The target is a fungal Complex 1 LYR protein domain-containing protein.

Target sequence: MARLSGLQKEVLRLYRKCLRECRKKPEATRAHFKAFARTEFEKNIKVDKRDFSAIEFLLRKGSRQLEMYASPGVKDIR

Starting antibody Fv, numbered sequentially along each chain: VH: EVQLVESGGGLVQPGGSLRLSCAASGYSISEWFAHWVRQAPGKGLEWIGGIFAATNFKIFSPKFKGRFTISADTSKNTAYLQMNSLRAEDTAVYYCARIGDIGAFAYWGQGTLVTVSS VL: DIQMTQSPSSLSASVGDRVTITCRASSSISSLTVHWYQQKPGKAPKLLIYSASNLASGVPSRFSGSRSGTDFTLTISSLQPEDFATYYCQQMYYPLTFGQGTKVEIK

Computed backbone of the complex, before any changes:
């Protein structure tokens, strides 16, 4: 991998934050949060590293999901 | 409705500095990249860079790395372009822009003119 | 870096004419990342075509976009008085780049 774009590095950072927030959820639902986060992150792995618009979209979606995961009212997702 | 309003343009001498503002309304700047694009008189459009305010992540065209910085203040719903060591070649209308749901720049401000001249 | 070479740089045309503008990418890129903008003097650019061939909201059907290999084309089937403007293509691979523009003037 010649170089990881700054955009891709930011997506990875958001993914790691999502995993940390998953540990704060009730154990019964933790797997649902992890599966959801993994699914969204795997879309980033398939994206061309240069494709700014696709990575920008994934960053926006990931940030919104992190905000949702961190919400005190959210106990489970499907 | 989404609106972007640039301000802070004006006349500045070579070597000087200027900070431009992009005030957003109708959405939260923490949810979208704010982009800066400039256009010299009679010339084409040129992407400068952008910021994703939610994470304070910044990205620049290689051409502009070094002299320009981008910041945001989410409490004011405003993005900023700080320009330093200005040159005559930096004379341009400066726009802020945001992508739409379809991935293209659907929203633009009216632009603010920066003139670098002695 | 991907260059978008736009041609012609300017053209003169009459109301009712068919106008074709071409934008060539310096290497293969996805159609999804190629967009067209219209700009009138003293105004900000306006999104016209997104993802090479899709009309933006409110854009008349006389505008169309297409692709052949690395050549992307904007066509105006019957030029109207309000279409005299400068047109730019754009690609969204990093770093973002625009074509140098095509000015469409009234003959």
């Amino acid at each position: 991998m010649a170089r990881l774009s700054g955009l891709q590095k930011e997506v990875l950072r958001l993914y790691r934050k999502c995993l940390r927030e998953c540990r704060k959820k009730p154990e019964a639902t933790r797997a649902h949060f992890k599966a959801f986060a993994r699914t969204e992150f795997e879309k980033n792995i398939k994206v061309d590293k240069r494709d700014f618009s696709a990575i920008e979209f994934l960053l926006r979606k990931g940030s919104r999901q992190l905000e949702m995961y961190a919400s005190p009212g959210v106990k489970d997702i499907r | 409705e989404v609106q972007l309003v640039e301000s802070g343009g004006g006349l500045v001498q070579p070597g000087g500095s200027l900070r431009l503002s992009c005030a957003a309304s109708g959405y939260s700047i923490s949810e979208w990249f704010a982009h800066w694009v400039r256009q010299a008189p009679g010339k084409g459009l040129e992407w400068i860079g952008g910021i994703f305010a939610a994470t304070n992540f910044k990205i620049f065209s290689p051409k502009f790395k070094g002299r320009f910085t981008i910041s945001a203040d989410t409490s004011k719903n405003t993005a900023y372009l700080q320009m330093n060591s200005l040159r005559a070649e930096d004379t341009a209308v400066y726009y802020c822009a945001r992508i739409g749901d379809i991935g293209a720049f659907a929203y633009w401000g009216q632009g603010t003119l920066v003139t670098v001249s002695s | 870096d991907i260059q978008m070479t736009q041609s012609p740089s300017s053209l003169s045309a009459s109301v009712g004419d068919r106008v074709t503008i071409t934008c060539r990418a310096s290497s293969s890129i996805s159609s999804l990342t190629v967009h067209w903008y219209q700009q009138k003097p003293g105004k900000a650019p306006k999104l016209l075509i997104y993802s090479a061939s899709n009309l933006a909201s409110g854009v008349p059907s006389r505008f169309s976009g297409s692709r052949s290999g690395t050549d992307f084309t904007l066509t105006i089937s019957s030029l109207q008085p309000e279409d005299f403007a400068t047109y730019y293509c754009q690609q969204m691979y990093y770093p973002l780049t625009f074509g140098q523009g095509t000015k469409v003037e009234i003959k």

All structures and outcomes here are computed predictions, with no experiment to confirm them.

## Trial 1: CDR-H2 and CDR-L3

VH A54→T + VL M92→V + VL Y93→F + VL L96→F is expected to weaken the complex with the target. In the starting design, VL M92 hydrogen-bonds backbone to backbone with target F52 and rests on target S53. VL Y93 lies against target R50 and D51, VL L96 meets target F52, and VH A54 only grazes target S63. The variant cannot be placed reliably on the target, so no single mutation can be blamed. The starting design remains the running best.

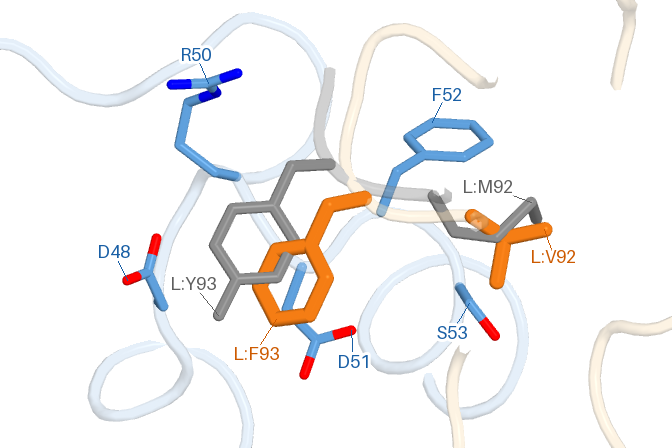
VL Y93→F and VL M92→V near target D48 and R50 to S53, with old side chains in gray, new ones in orange and target residues in blue. Dashes in these pictures mark polar contacts in a single prediction; the text goes by what most predictions agree on, which may be fewer bonds.

## Trial 2: A hydroxyl at VH 52

Variant VH F52→Y leaves predicted affinity about the same. Either ring sits against L59, R60 and S63 on a target helix. Elsewhere, VH E31 loses its backbone hydrogen bond to target R60, and VH H35 and I99 lose their contacts with target E56, at no evident cost. The mutation is not kept.

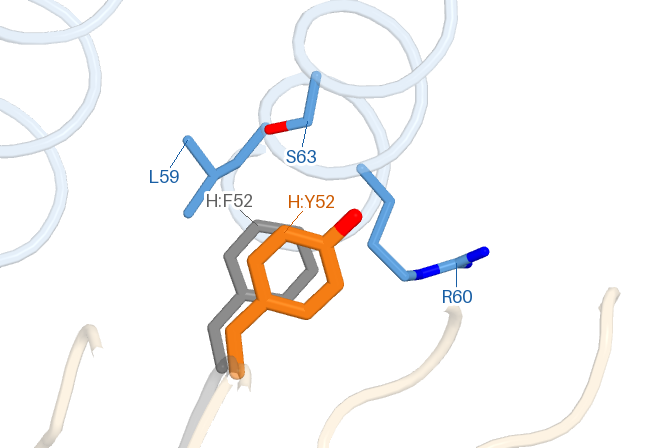
VH F52→Y beside target L59, R60 and S63.

## Trial 3: Rearranging the aromatics

For binding to the target, VH F52→V + VH T55→S + VL M92→F + VL Y93→H is predicted to be detrimental. Valine is probably too short to span target L59, R60 and S63 as the ring does. The set also alters VH T55, which hydrogen-bonds to target E10, and the VL residues lining target R50 to S53. With no dependable model of the new complex, these effects cannot be separated, and the starting design stays.

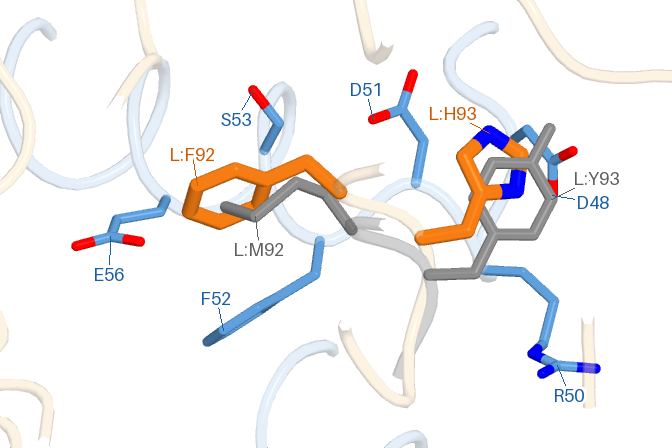
VL M92→F and VL Y93→H with target D48, R50 to S53 and E56.

## Trial 4: Rings to branched chains

For VH F52→L + VH T55→N + VL Y93→V + VL Y94→I, the computed call on binding is unfavorable. In the running best, VL Y94 makes a main-chain hydrogen bond with target R50 and leans on target F52. Branched side chains remain hydrophobic but lack the broad, flat faces of the rings they replace. That may matter here, although the variant gives no trustworthy structure to check. The set is dropped.

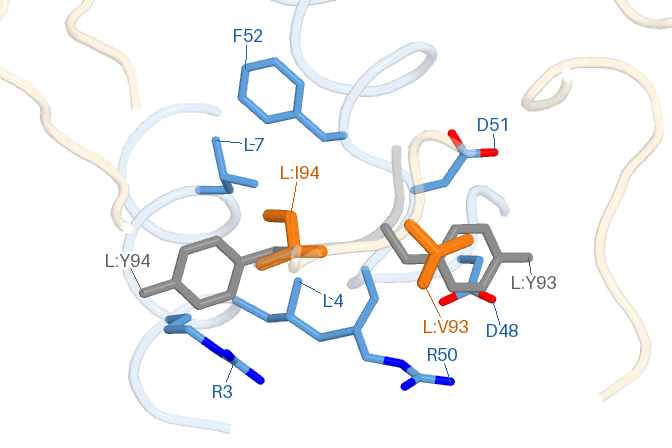
VL Y94→I and VL Y93→V with target L7, D48, R50, D51 and F52.

## Trial 5: Methionine at VH 99

What VH I99→M does, basically, is leave predicted binding as it was. Isoleucine rests against target E56, while the longer, more flexible methionine also reaches target S53. The added contact brings no clear benefit, so the running best keeps isoleucine.

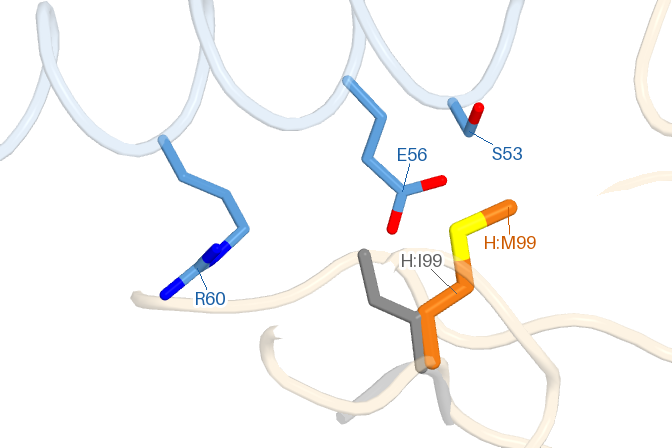
VH I99→M near target S53, E56 and R60.

## Trial 6: A charge in CDR-L1

Under VL T33→R, predicted binding to the target is improved. Threonine hardly reaches target D51 and S53, whereas arginine lies against both and forms a salt bridge with D51. A long, positive side chain appears to suit this acidic spot in the target's loop. The gain comes even though VH H35 and I99 lose their contacts with target E56 and VL M92 stops packing against target S53. This variant becomes the running best.

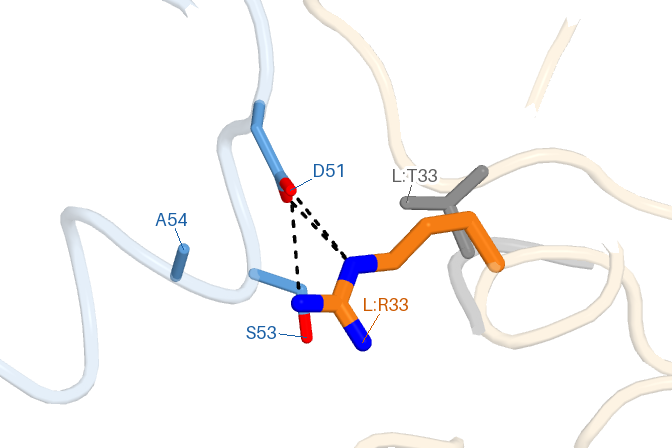
VL T33→R beside target D51, S53 and A54.

## Trial 7: Polar swaps in both chains

VH E31→D + VH T55→K + VL R33→H + VL Y94→Q is expected to weaken the complex greatly. Histidine is shorter than arginine and mostly uncharged, so it is unlikely to keep the salt bridge to target D51. Lysine at VH 55 could in principle pair with target E10, but it needs more room than the threonine bonded there. The variant's placement is too uncertain to test either idea, and it is discarded.

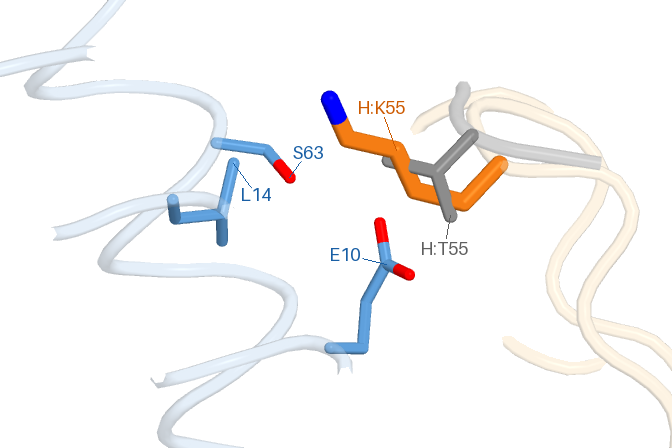
VH T55→K near target E10, L14 and S63.

## Trial 8: Nonpolar replacements

Variant VH F52→L + VH T55→L + VL R33→A + VL Y94→F gives a large loss in predicted affinity. Leucine at VH 55 has no hydroxyl to offer target E10, and alanine at VL 33 has no charge to offer target D51. Removing these polar partners is a plausible cause, though no reliable complex emerges to confirm it. The running best is unchanged.

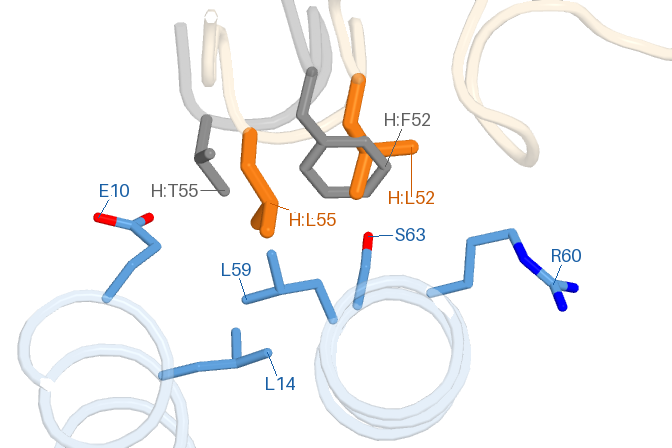
VH T55→L and VH F52→L with target E10, L14, L59, R60 and S63.

## Trial 9: Across the VH loops

For binding to the target, VH W32→Y + VH F57→Y + VH I99→F + VH D101→E is predicted to be beneficial. VH Y32 lies on target R60, as the tryptophan does. VH Y57 keeps the ring against target G6, L7 and E10 and adds a hydrogen bond to the backbone of L7.

VH I99 and D101 have no stable contact in the running best. Their replacements reach further: F99 settles against target F52 and E56, and E101 brushes target F57 and R60. Meanwhile, VH I59 slips off target L7. The new hydrogen bond and aromatic packing are likely contributors, but neither is tested alone. All four mutations are carried forward.

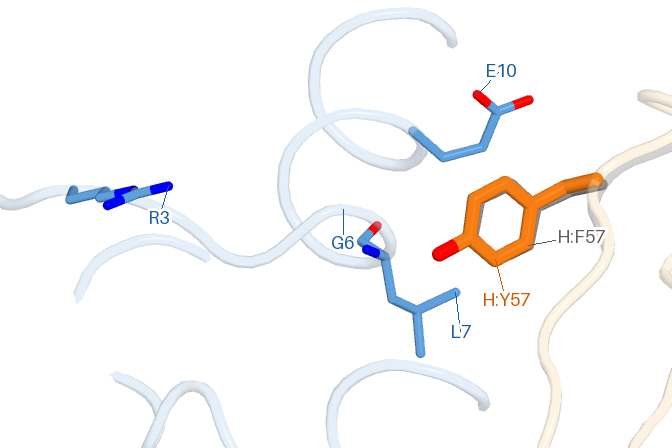
VH F57→Y beside target R3, G6, L7 and E10.

## Trial 10: Reshaping the packing

For VH F52→I + VH F99→Y + VH G103→Q + VL L96→M, the computed call on binding is strongly unfavorable. VH F99 and VL L96 both press on target F52, so this set disturbs that hydrophobic cluster from both chains. It also takes the VH 52 ring off the target helix and adds a side chain where VH G103 skims target S53. No convincing bound arrangement shows which change matters most, and none is kept.

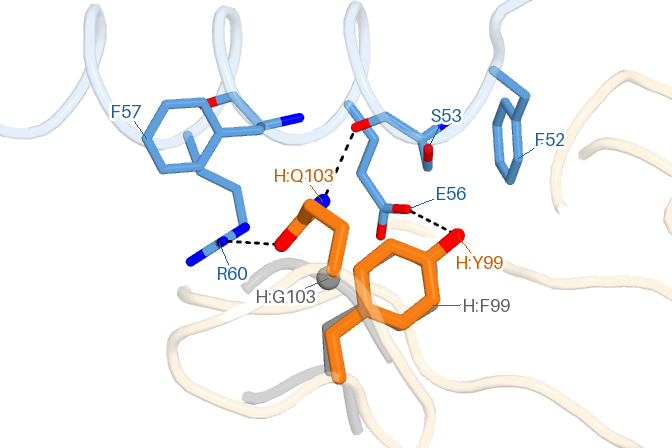
VH F99→Y and VH G103→Q with target F52, S53, E56, F57 and R60.

## Trial 11: Valine at VL 93

What VL Y93→V does is sharply reduce predicted binding. Tyrosine stretches across target D48, R50 and D51, while valine reaches only R50. Because this mutation comes alone, the loss can be assigned to this position, which seems to need tyrosine's broad coverage of the target loop. The running best keeps VL Y93.

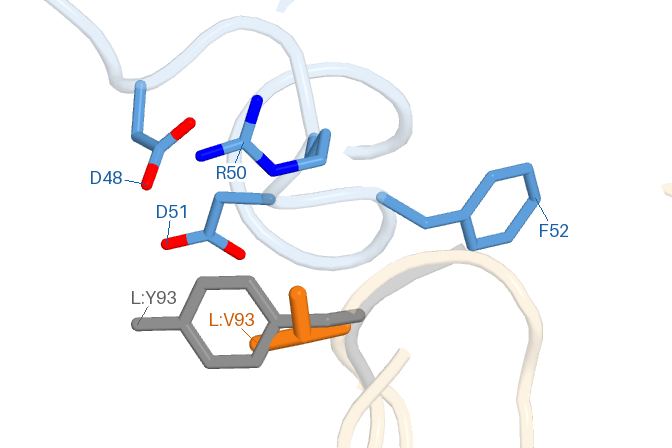
VL Y93→V beside target D48, R50, D51 and F52.

## Trial 12: Tryptophan at VH 99

Under VH F99→W, predicted binding to the target is impaired. Tryptophan keeps phenylalanine's contacts with target F52 and E56 and adds target S53, while framework residue VH W47 comes against target F52. These contacts do not explain the loss, though the larger ring may fit with some strain. Phenylalanine stays.

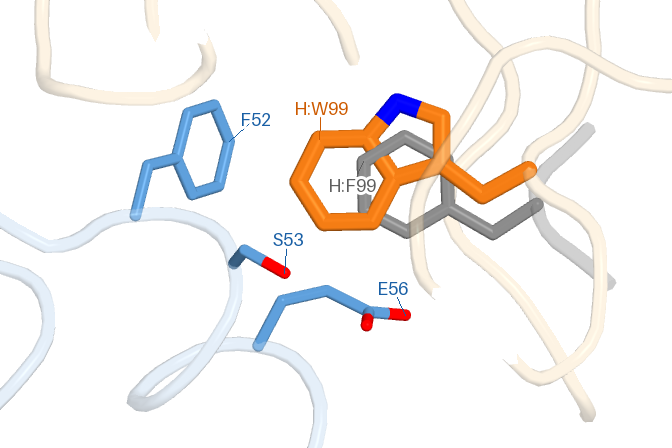
VH F99→W near target F52, S53 and E56.

## Trial 13: CDR-H1, CDR-H2 and CDR-L3

VH S30→N + VH F52→V + VL Y93→R + VL Y94→T is expected to weaken the complex severely. VH S30 makes only glancing contact with target S63, but the other mutations strip aromatic rings from the interface. Arginine at VL 93 might pair with target D48 or D51, yet it would also sit near the positive target R50. The new contacts cannot be modelled with confidence, and the running best stands.

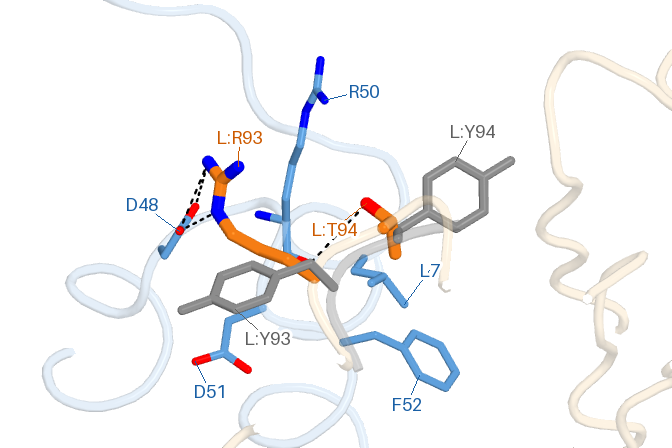
VL Y93→R and VL Y94→T with target L7, D48, R50, D51 and F52.

## Trial 14: CDR-H3 and two VL valines

Variant VH G100→S + VH I102→E + VL I29→V + VL M92→V gives a gain in predicted affinity. VL V92 retains methionine's main-chain hydrogen bonds with target F52 and S53 and adds packing against S53. Its β-branched side chain may help hold the backbone in an extended shape suited to those bonds.

The other contacts are faint. VH 100 grazes target R60 and VH 102 grazes target S53 both before and after, while VL V29 now just reaches target D48. Such small differences do not clearly account for the gain, so the credit belongs to the set, which becomes the running best.

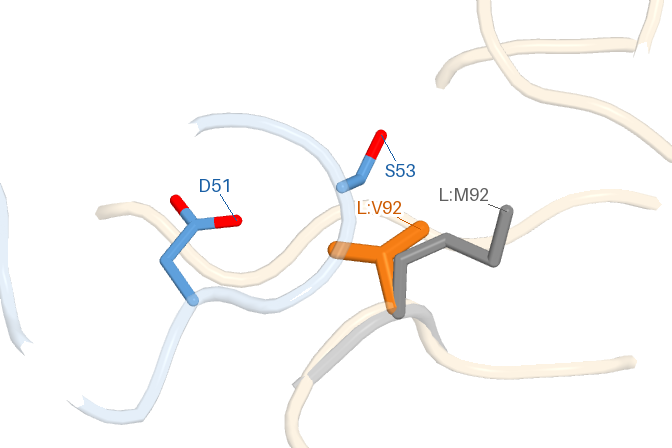
VL M92→V beside target D51 and S53.

## Trial 15: Moving charges

For binding to the target, VH E101→Y + VH G103→H + VL R33→K + VL Y93→K is predicted to be highly detrimental. In the running best, VH E101 now forms salt bridges with target R60 and R64, which neutral tyrosine cannot do. VL Y93 now hydrogen-bonds to target D48 as well as covering the loop. Lysine at VL 33 keeps a positive charge for target D51, but with less reach than arginine. Any of these changes could contribute, as the variant has no well-defined position on the target. It is set aside.

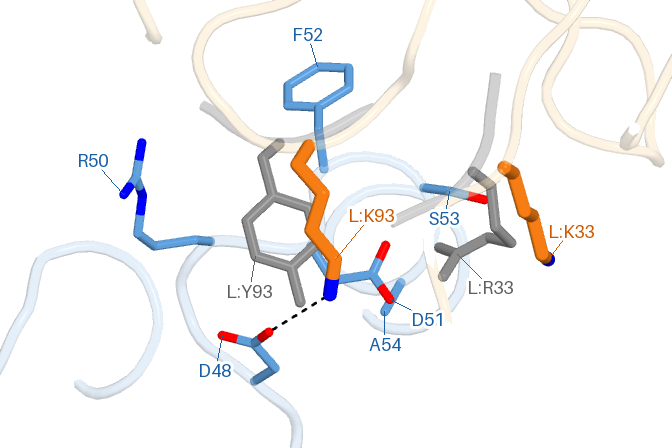
VL Y93→K and VL R33→K with target D48 and R50 to A54.

## Trial 16: Aromatics in CDR-H3

For VH E31→D + VH S100→F + VH G103→Y + VL Y94→I, the computed call on binding is strongly unfavorable. Several contacts nevertheless appear. VH D31 forms a salt bridge with target R64, and VL I94 keeps the main-chain bond to target R50 while packing against target R50 and F52. VH F33, T55 and Y57 pick up target I55, R13 and L59, respectively.

The new rings find little to hold: VH F100 has no lasting contact, and VH Y103 only skims target S53. VH F33 leaves target L7, VH F99 leaves target E56, and VL V92 loses its main-chain bond to target S53. This suggests a shifted fit whose new contacts do not repay the lost ones. The set is dropped.

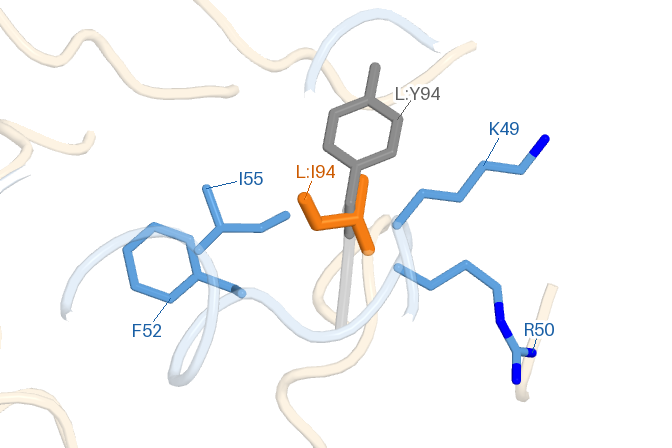
VL Y94→I near target K49, R50, F52 and I55.

## Trial 17: Glycine at VH 54

What VH A54→G does is leave predicted binding about where it was. Alanine's slight touch on target S63 disappears, and VH E31 comes close to the like-charged target E67. The methyl group seems to contribute little, and the mutation is not adopted.

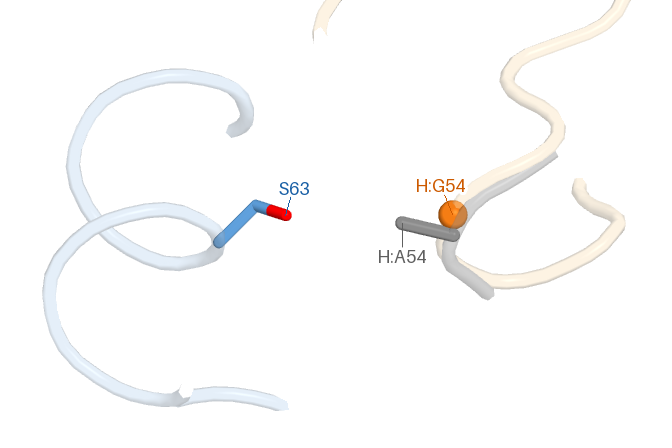
VH A54→G beside target S63.

## The overall best design

The design from trial 14 is the overall best. It carries VH W32→Y + F57→Y + I99→F + G100→S + D101→E + I102→E and VL I29→V + T33→R + M92→V. It is predicted to bind far better than the starting design, with moderate confidence in the modelled interface.

Final sequence: VH: EVQLVESGGGLVQPGGSLRLSCAASGYSISEYFAHWVRQAPGKGLEWIGGIFAATNYKIFSPKFKGRFTISADTSKNTAYLQMNSLRAEDTAVYYCARFSEEGAFAYWGQGTLVTVSS VL: DIQMTQSPSSLSASVGDRVTITCRASSSVSSLRVHWYQQKPGKAPKLLIYSASNLASGVPSRFSGSRSGTDFTLTISSLQPEDFATYYCQQVYYPLTFGQGTKVEIK

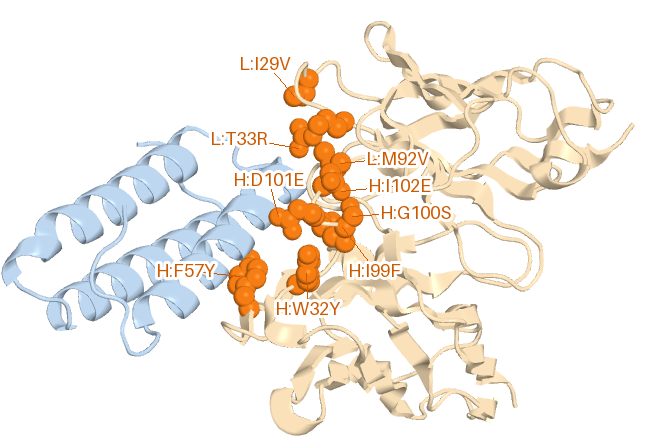
The whole final complex, with the target in pale blue, the binder in pale orange and the side chains that differ from the start as orange spheres.

## What this target wants from a binder

Along the target stretch from D48 to S53, the predictions favor arginine at VL 33 to pair with D51, and tyrosine at VL 93 to cover D48, R50 and D51. Single mutations support both choices. VL V92 and Y94 hold the same stretch through main-chain hydrogen bonds. Target F52 is surrounded by VH F33, H35, I59 and F99 and VL L96, a largely hydrophobic pocket in which phenylalanine is preferred to tryptophan at VH 99.

On the target helices, the favored design places an aromatic ring at VH 52 against target L59, R60 and S63, where phenylalanine and tyrosine fare alike. VH Y32 rests on target R60, and acidic VH E101 pairs with target R60 and R64. The hydroxyl-bearing VH T55 and Y57 bond to target E10 and the backbone of target L7, respectively. These preferences rest mostly on modelled contacts and grouped mutations, so they are less certain.

The predictions argue most directly against valine at VL 93 and tryptophan at VH 99. They also disfavor every set that makes VH 52 aliphatic, enlarges VH G103, or replaces VH T55, VL R33 or VL Y94, although none of those changes is tested alone. Overall, they favor keeping the aromatic packing and matching the target's charges, and they do not reward extra contacts for their own sake.